Editing a minibinder against a Steinernema cysteinyl-tRNA synthetase DALR domain-containing protein

Target sequence, possibly one domain of the full protein: MTWLLKVFGYSDSEGECDKMELLMPYLQALSQFREGVRKSAIVSKEKAILKLCDDLRDEVLPELGVLLEDKDGQTSVKFVDPKELLRERELKKQAEAAKLAEKQKREKERQEKEAQKRVNPKDLFTKGPEAHLYSKFDERGVPTHMADGEEISEKKKKKLEKAYDLQKKNYEKAMAASASG

Starting minibinder, 74 residues: GKEEIKLAKKIIELFEKLENASEYFYDLIEETENPKDLDKGSIASDAYKIDERKKALKIMKQLLKTLEKEEAAQ

Predicted starting complex, target first:
Amino acid sequence: MTWLLKVFGYSDSEGECDKMELLMPYLQALSQFREGVRKSAIVSKEKAILKLCDDLRDEVLPELGVLLEDKDGQTSVKFVDPKELLRERELKKQAEAAKLAEKQKREKERQEKEAQKRVNPKDLFTKGPEAHLYSKFDERGVPTHMADGEEISEKKKKKLEKAYDLQKKNYEKAMAASASG
Amino acid sequence: GKEEIKLAKKIIELFEKLENASEYFYDLIEETENPKDLDKGSIASDAYKIDERKKALKIMKQLLKTLEKEEAAQ
Repeated sequence: MTWLLKVFGYSDSEGECDKMELLMPYLQALSQFREGVRKSAIVSKEKAILKLCDDLRDEVLPELGVLLEDKDGQTSVKFVDPKELLRERELKKQAEAAKLAEKQKREKERQEKEAQKRVNPKDLFTKGPEAHLYSKFDERGVPTHMADGEEISEKKKKKLEKAYDLQKKNYEKAMAASASG
Repeated sequence: GKEEIKLAKKIIELFEKLENASEYFYDLIEETENPKDLDKGSIASDAYKIDERKKALKIMKQLLKTLEKEEAAQ
């Protein structure tokens, strides 16, 4: 009956409305229903139901040209070109992956620097990457002779002593911080 | 056309999936003997609208049948 009213009673140029727009009120109702279910899933920590709600927005409706936008606790509905929507979402995924990769890189670098401070000064030269350059060490683990058996020059000895003292200082700070809790 | 019918069918399917999830939360509220341990206000709001959502689903199924008849007549 409604279709016949559009043909006979309202058959002006405005009666050419897109049949897809007839579905907009039901898409709006679906969107409101999804948002209510989604809020309940967050409160109750139901991850499977939350995933259903997110997949509806991100995977199911975009293939049909429907965009749901969640902003400030409200959800809006629009018709969009599926190709443009999928392209925009791919760009967002790439940006989020790049942010995560950078965050992980910074955390790994921070952990590596902290671990370096915890290297025992006795092991700095004896078990370090340059240990093969030396043949003898004193009681602290500081080199005294080169691999060929010659005594280390006074200039190099001062450099190694400086490096040892710095490592000892950092090590003692790191151990004190761990003991304090 | 065929695109409207496809979208209408999907809307009905998604309503039914969300209704199953909403009924789960309604049952959860009724089974809770100590409602202070549950944010009952937020969950109860969703469960309260069940009758209105079932009515919307019924109307949507009738609209789908109309769209299918119009497509078959063309």

The site was mostly helical and hydrophobic, running from target K19 past Y26, L30 and F33 to I49, L56 and L64. The binder laid its first helix along it, with its third helix beside target L23 and Y26. All structures and binding effects here were computed, not measured. Each trial edited the baseline, meaning the best design up to that point.

Trial 1 was E4R, in the binder's first helix, where the glutamate lay against target K19 and M20. E4R was expected to weaken binding sharply. No reliable bound structure emerged, perhaps because the edit removed a negative charge from beside the target's lysine.

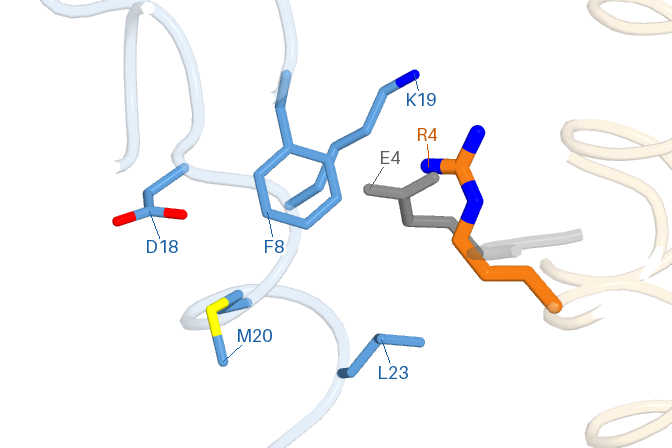
E4R near target K19 and M20, with the old side chain gray, the new one orange and target residues blue. Dashes in these pictures mark polar contacts in a single prediction; the description keeps to bonds found in a majority of the models.

Trial 2 was G1N, at the binder's N-terminus, which only grazed target K19. On a quick pass, it seemed to hurt predicted binding badly. The binder could not be placed with confidence, which so faint a contact did not explain.

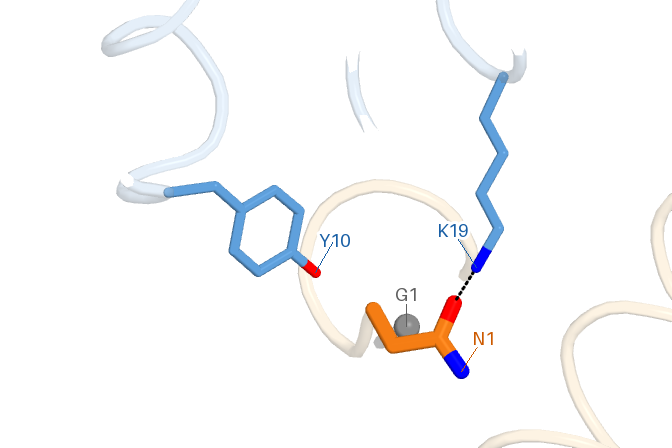
G1N with target Y10 and K19.

Trial 3 combined I11Y and M60Q. Binder I11 rested on target L27, and M60, in the third helix, on target L23 and Y26. The bottom line was far poorer predicted binding, with no dependable complex. Tyrosine may have been too bulky or glutamine too polar for this greasy patch, but neither was tested alone.

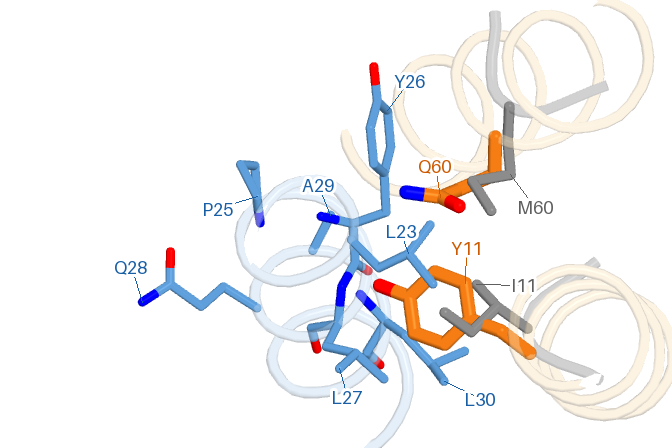
I11Y and M60Q overlaid on the earlier pose, near target L23, Y26 and L27.

Trial 4 paired L18I with M60F. Binder L18 nestled against target F33, R34 and V37, while M60 met target L23 and Y26. For this binder, the pair greatly hindered modelled binding and left the docking uncertain. Both replacements were hydrophobic, so shape was the likelier problem, whether isoleucine's early branch or phenylalanine's rigid ring.

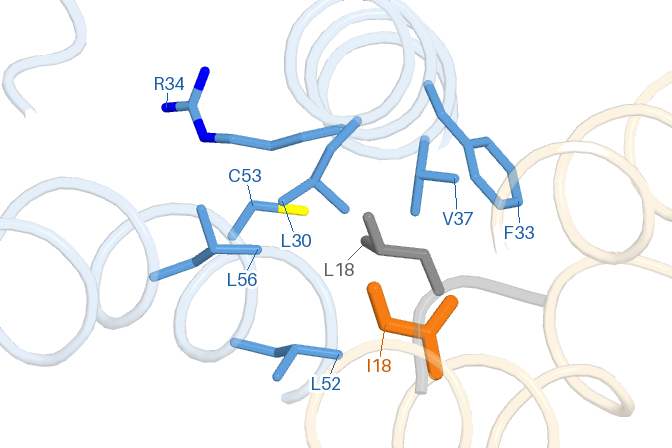
L18I overlaid on the earlier pose, near target F33, R34 and V37.

Trial 5 was S22K, at a first-helix serine facing target F33. It was expected to weaken binding severely. No trustworthy placement remained, and a long, charged side chain probably fitted poorly so close to the ring.

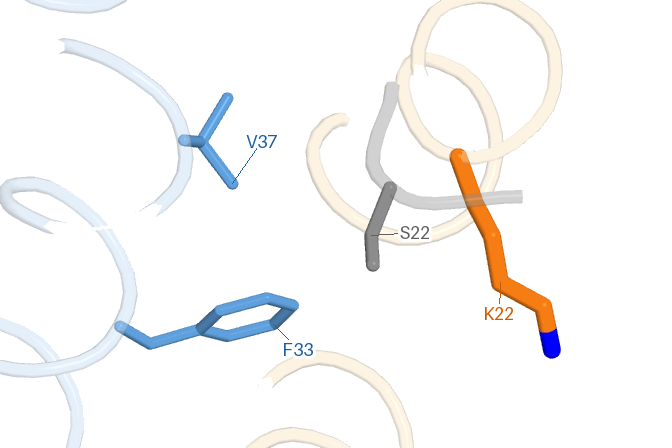
S22K overlaid on the earlier pose, with target F33 and V37.

Trial 6 joined E4L and I59V. Binder E4 touched target K19 and M20, and I59 leaned on target Y26. At first look, the pair seemed to hurt computed binding heavily, giving no convincing complex. Losing the acid again could have mattered, as could shortening the side chain against the tyrosine.

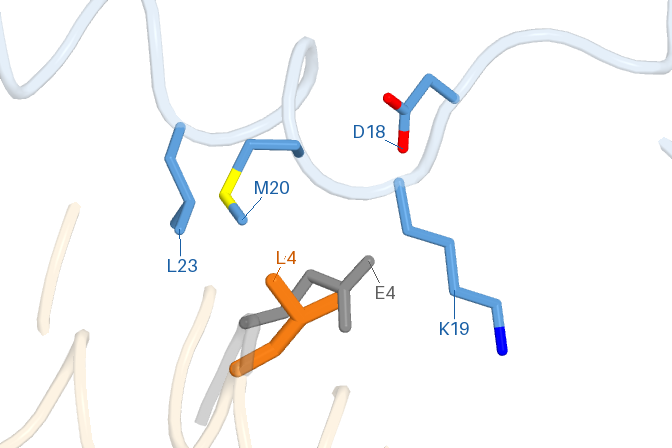
E4L overlaid on the earlier pose, near target K19, M20 and L23.

Trial 7 combined F15M and D46E. Binder F15 sat against target A29, L30 and F33, while the loop residue D46 skimmed target G36 and V37. The net result was much poorer predicted binding, with the binder's position unresolved. Losing a well-surrounded ring was a plausible cause, though the loop edit could not be ruled out.

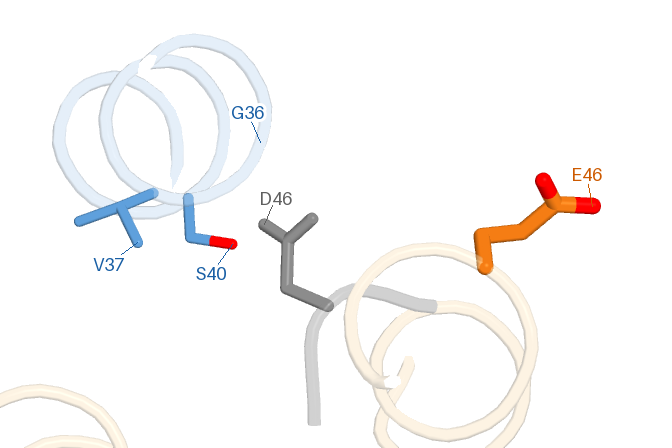
D46E overlaid on the earlier pose, with target G36, V37 and S40.

Trial 8 was I59L, changing the third-helix isoleucine that lay on target Y26. In this binder, it strongly hindered predicted binding, and no credible arrangement was found. Leucine is an isomer of isoleucine, so the exact shape may have mattered, either against the tyrosine or within the binder's fold.

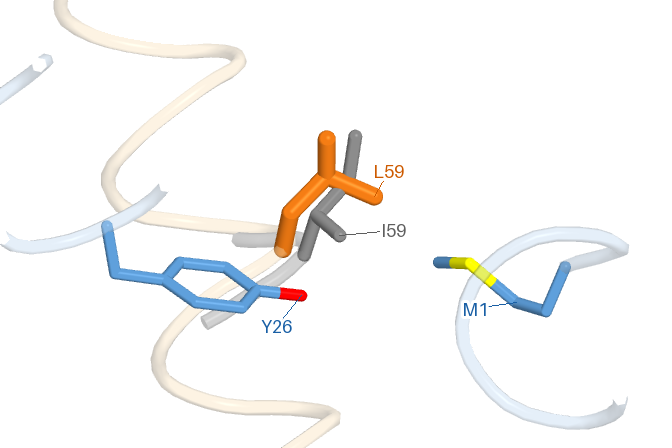
I59L with target M1 and Y26.

Trial 9 was S22A, returning to the serine beside target F33. It was expected to improve binding, and it entered the baseline. Alanine kept the same contact. It is small, nonpolar and a good helix former, which probably suited a spot beside an aromatic ring better than serine or lysine did.

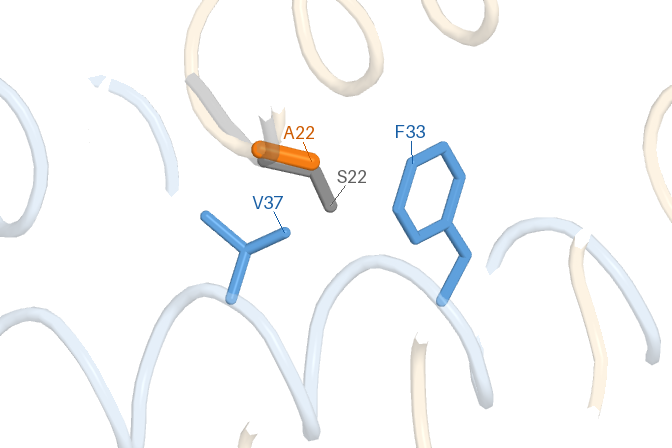
S22A with target F33 and V37.

Trial 10 was L63R, at a third-helix leucine that only brushed target L23 and Y26 in this baseline. A quick pass suggested a large loss in predicted binding, with no reliable complex. Even a light contact may have left too little tolerance for a charge at this hydrophobic edge.

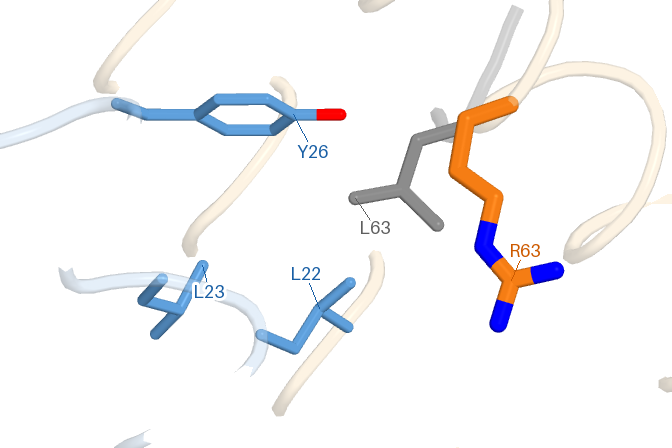
L63R with target L22, L23 and Y26.

Trial 11 combined G1E and S42I. Binder G1 grazed target K19, and the loop residue S42 grazed target G36, K39 and S40. The bottom line was improved predicted binding, and both edits were carried forward. Binder E1 made no steady target contact, and I42 only brushed target S40. Elsewhere, binder A8 gained contact with target L23, and binder K2 came near the like-charged target K19. Binder E4 lost target M20, and binder K6 lost target L64. These shifts did not clearly explain the gain, and neither edit could be credited alone.

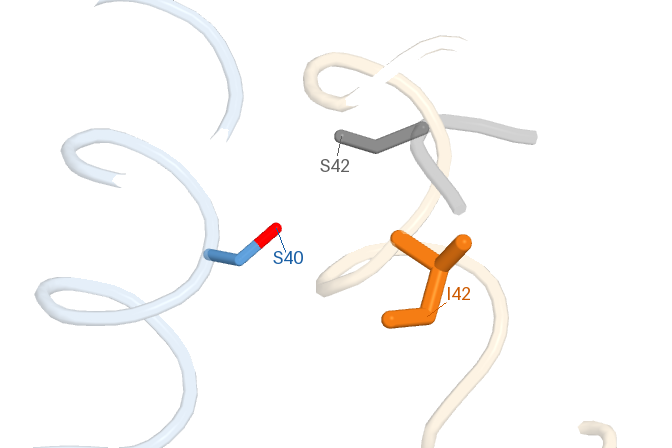
S42I beside target S40, with the old binder overlaid on the new pose.

Trial 12 was F15Y, adding a hydroxyl to the ring that met target A29, L30 and F33. For this binder, it hindered predicted binding, so the baseline stood. Tyrosine kept those neighbors, and binder E4 regained target M20. The hydroxyl was probably costly to bury in such nonpolar surroundings.

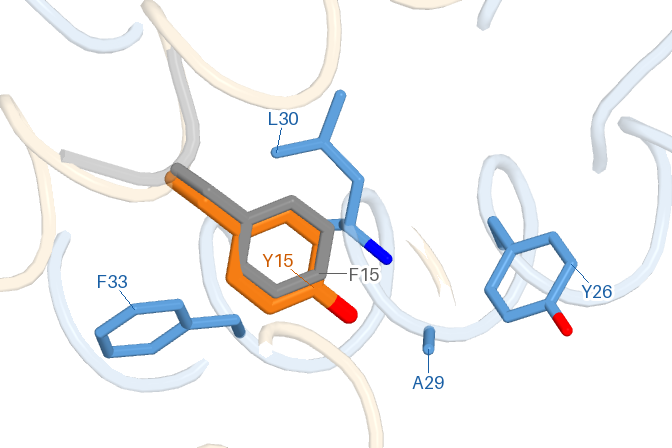
F15Y with target Y26, A29, L30 and F33.

Trial 13 paired F15Y with K17E. Binder F15 lay among target A29, L30 and F33, and binder K17 against target L52. The pair was expected to weaken binding greatly. Binder Y15 kept its neighbors and hydrogen-bonded to the backbone of target L30, E17 scarcely reached target L52, and binder L63 settled onto target Y26. The new bond evidently did not rescue the design, perhaps because it could not repay stripping water from the hydroxyl.

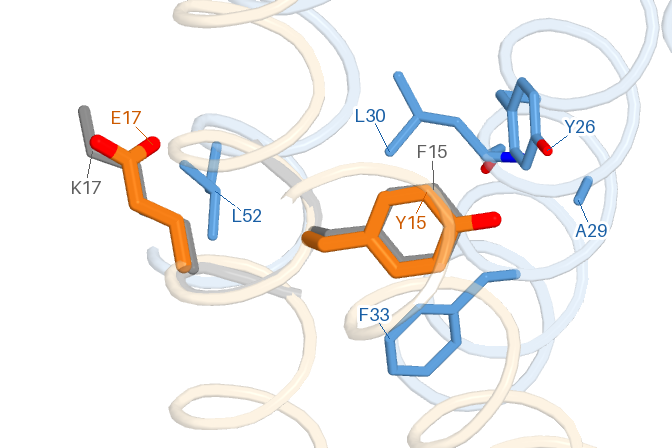
F15Y and K17E with target A29, L30, F33 and L52.

Trial 14 was M60L, at the methionine touching target L23 and Y26. On a quick pass, it seemed to help predicted binding, and it joined the baseline. Leucine held target Y26 but let go of target L23, while binder I11 now reached target Y26 too. A compact aliphatic side chain may have let the helices close around the tyrosine, in a way that polar glutamine or bulky phenylalanine might not.

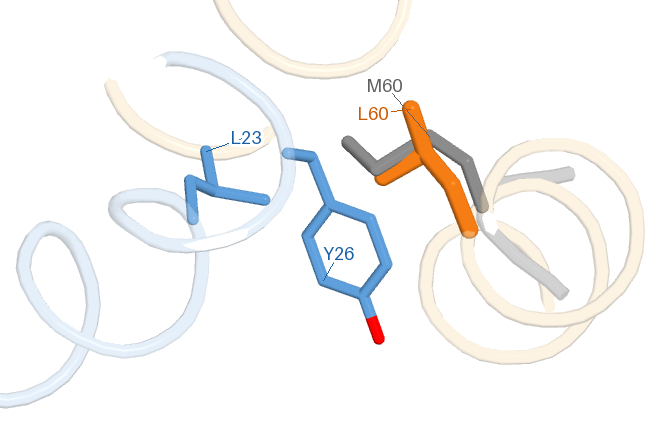
M60L with target L23 and Y26.

Trial 15 was K17E alone, reversing the charge of the lysine against target L52. The bottom line was essentially unaffected predicted binding, and the edit was not kept. Glutamate maintained the contact, which probably relied on the side chain's carbon stem more than its charge. The steep drop in trial 13 may therefore have reflected the combination, although the baseline had changed since.

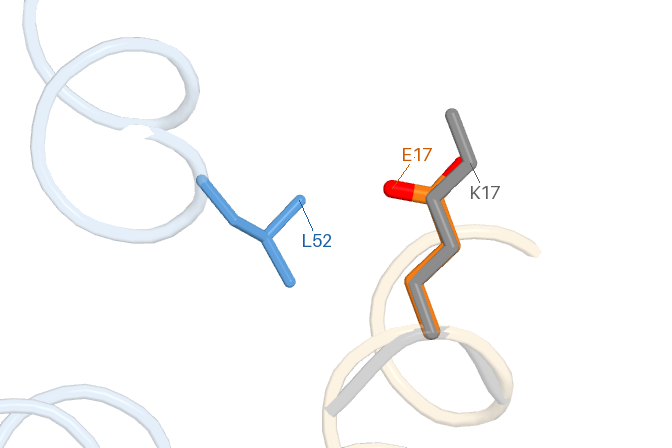
K17E with target L52.

Trial 16 combined L7I and L63R. Binder L7 was tucked among target M20, L23, L27, L64 and V66, while binder L63 lightly touched target L22, L23 and Y26. In this binder, the pair severely hindered modelled binding. I7 lost target L27 and V66, and R63 only grazed target L22. Binder A8 left target L23, and the salt bridge from binder E70 to target K19 disappeared. Isoleucine apparently reached less deeply, but L63R had already fared badly alone, so the cost of L7I remained uncertain.

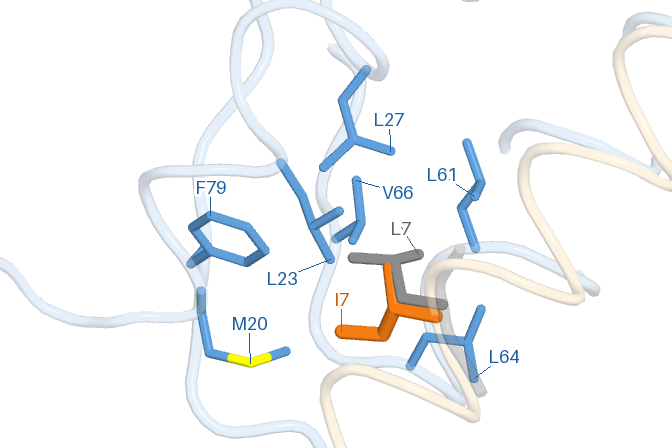
L7I with target M20, L23, L27, L64 and V66.

The best design came from trial 14 and carried G1E, S22A, S42I and M60L. It was predicted to bind far better than the start, with a confidently modelled interface.

Final sequence: EKEEIKLAKKIIELFEKLENAAEYFYDLIEETENPKDLDKGIIASDAYKIDERKKALKILKQLLKTLEKEEAAQ

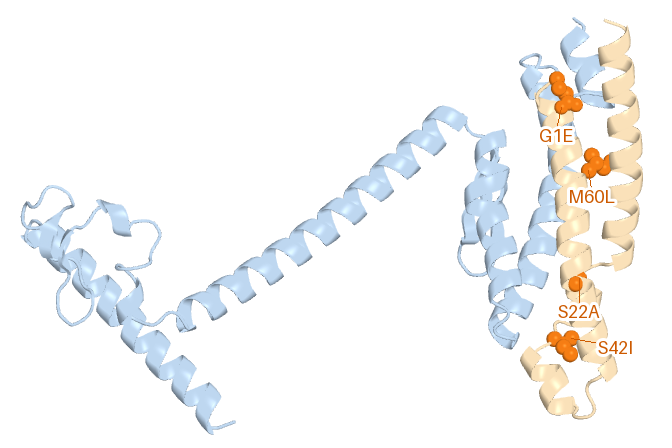
The final complex, with the target pale blue, the binder pale orange and side chains changed from the start as orange spheres.

For this target, the predictions favored a hydrophobic stripe along the binder's first helix. Binder L7 and I11 covered the area around target L27, L14 met target L30, L56, V60 and L61, and F15 and L18 flanked target F33. Position 15 did best as phenylalanine and position 22 as a small, nonpolar alanine. Around target Y26, the preferred binder residues were isoleucine at 59 and leucine at 60, with leucine at 63 nearby.

At one end, the favored design kept binder E4 and E70 beside target K19. At the other, binder Y24 and Y48 hydrogen-bonded to target E46 and S40, with binder F25 against target A41 and I49, though those aromatic positions were never varied. Binder position 17 tolerated either charge when edited alone.

The predictions argued against positive charge at binder positions 4, 22 and 63, a hydroxyl on the ring at 15, and asparagine at 1. They also discouraged treating similar hydrophobic side chains as interchangeable, since even I59L carried a large computed penalty.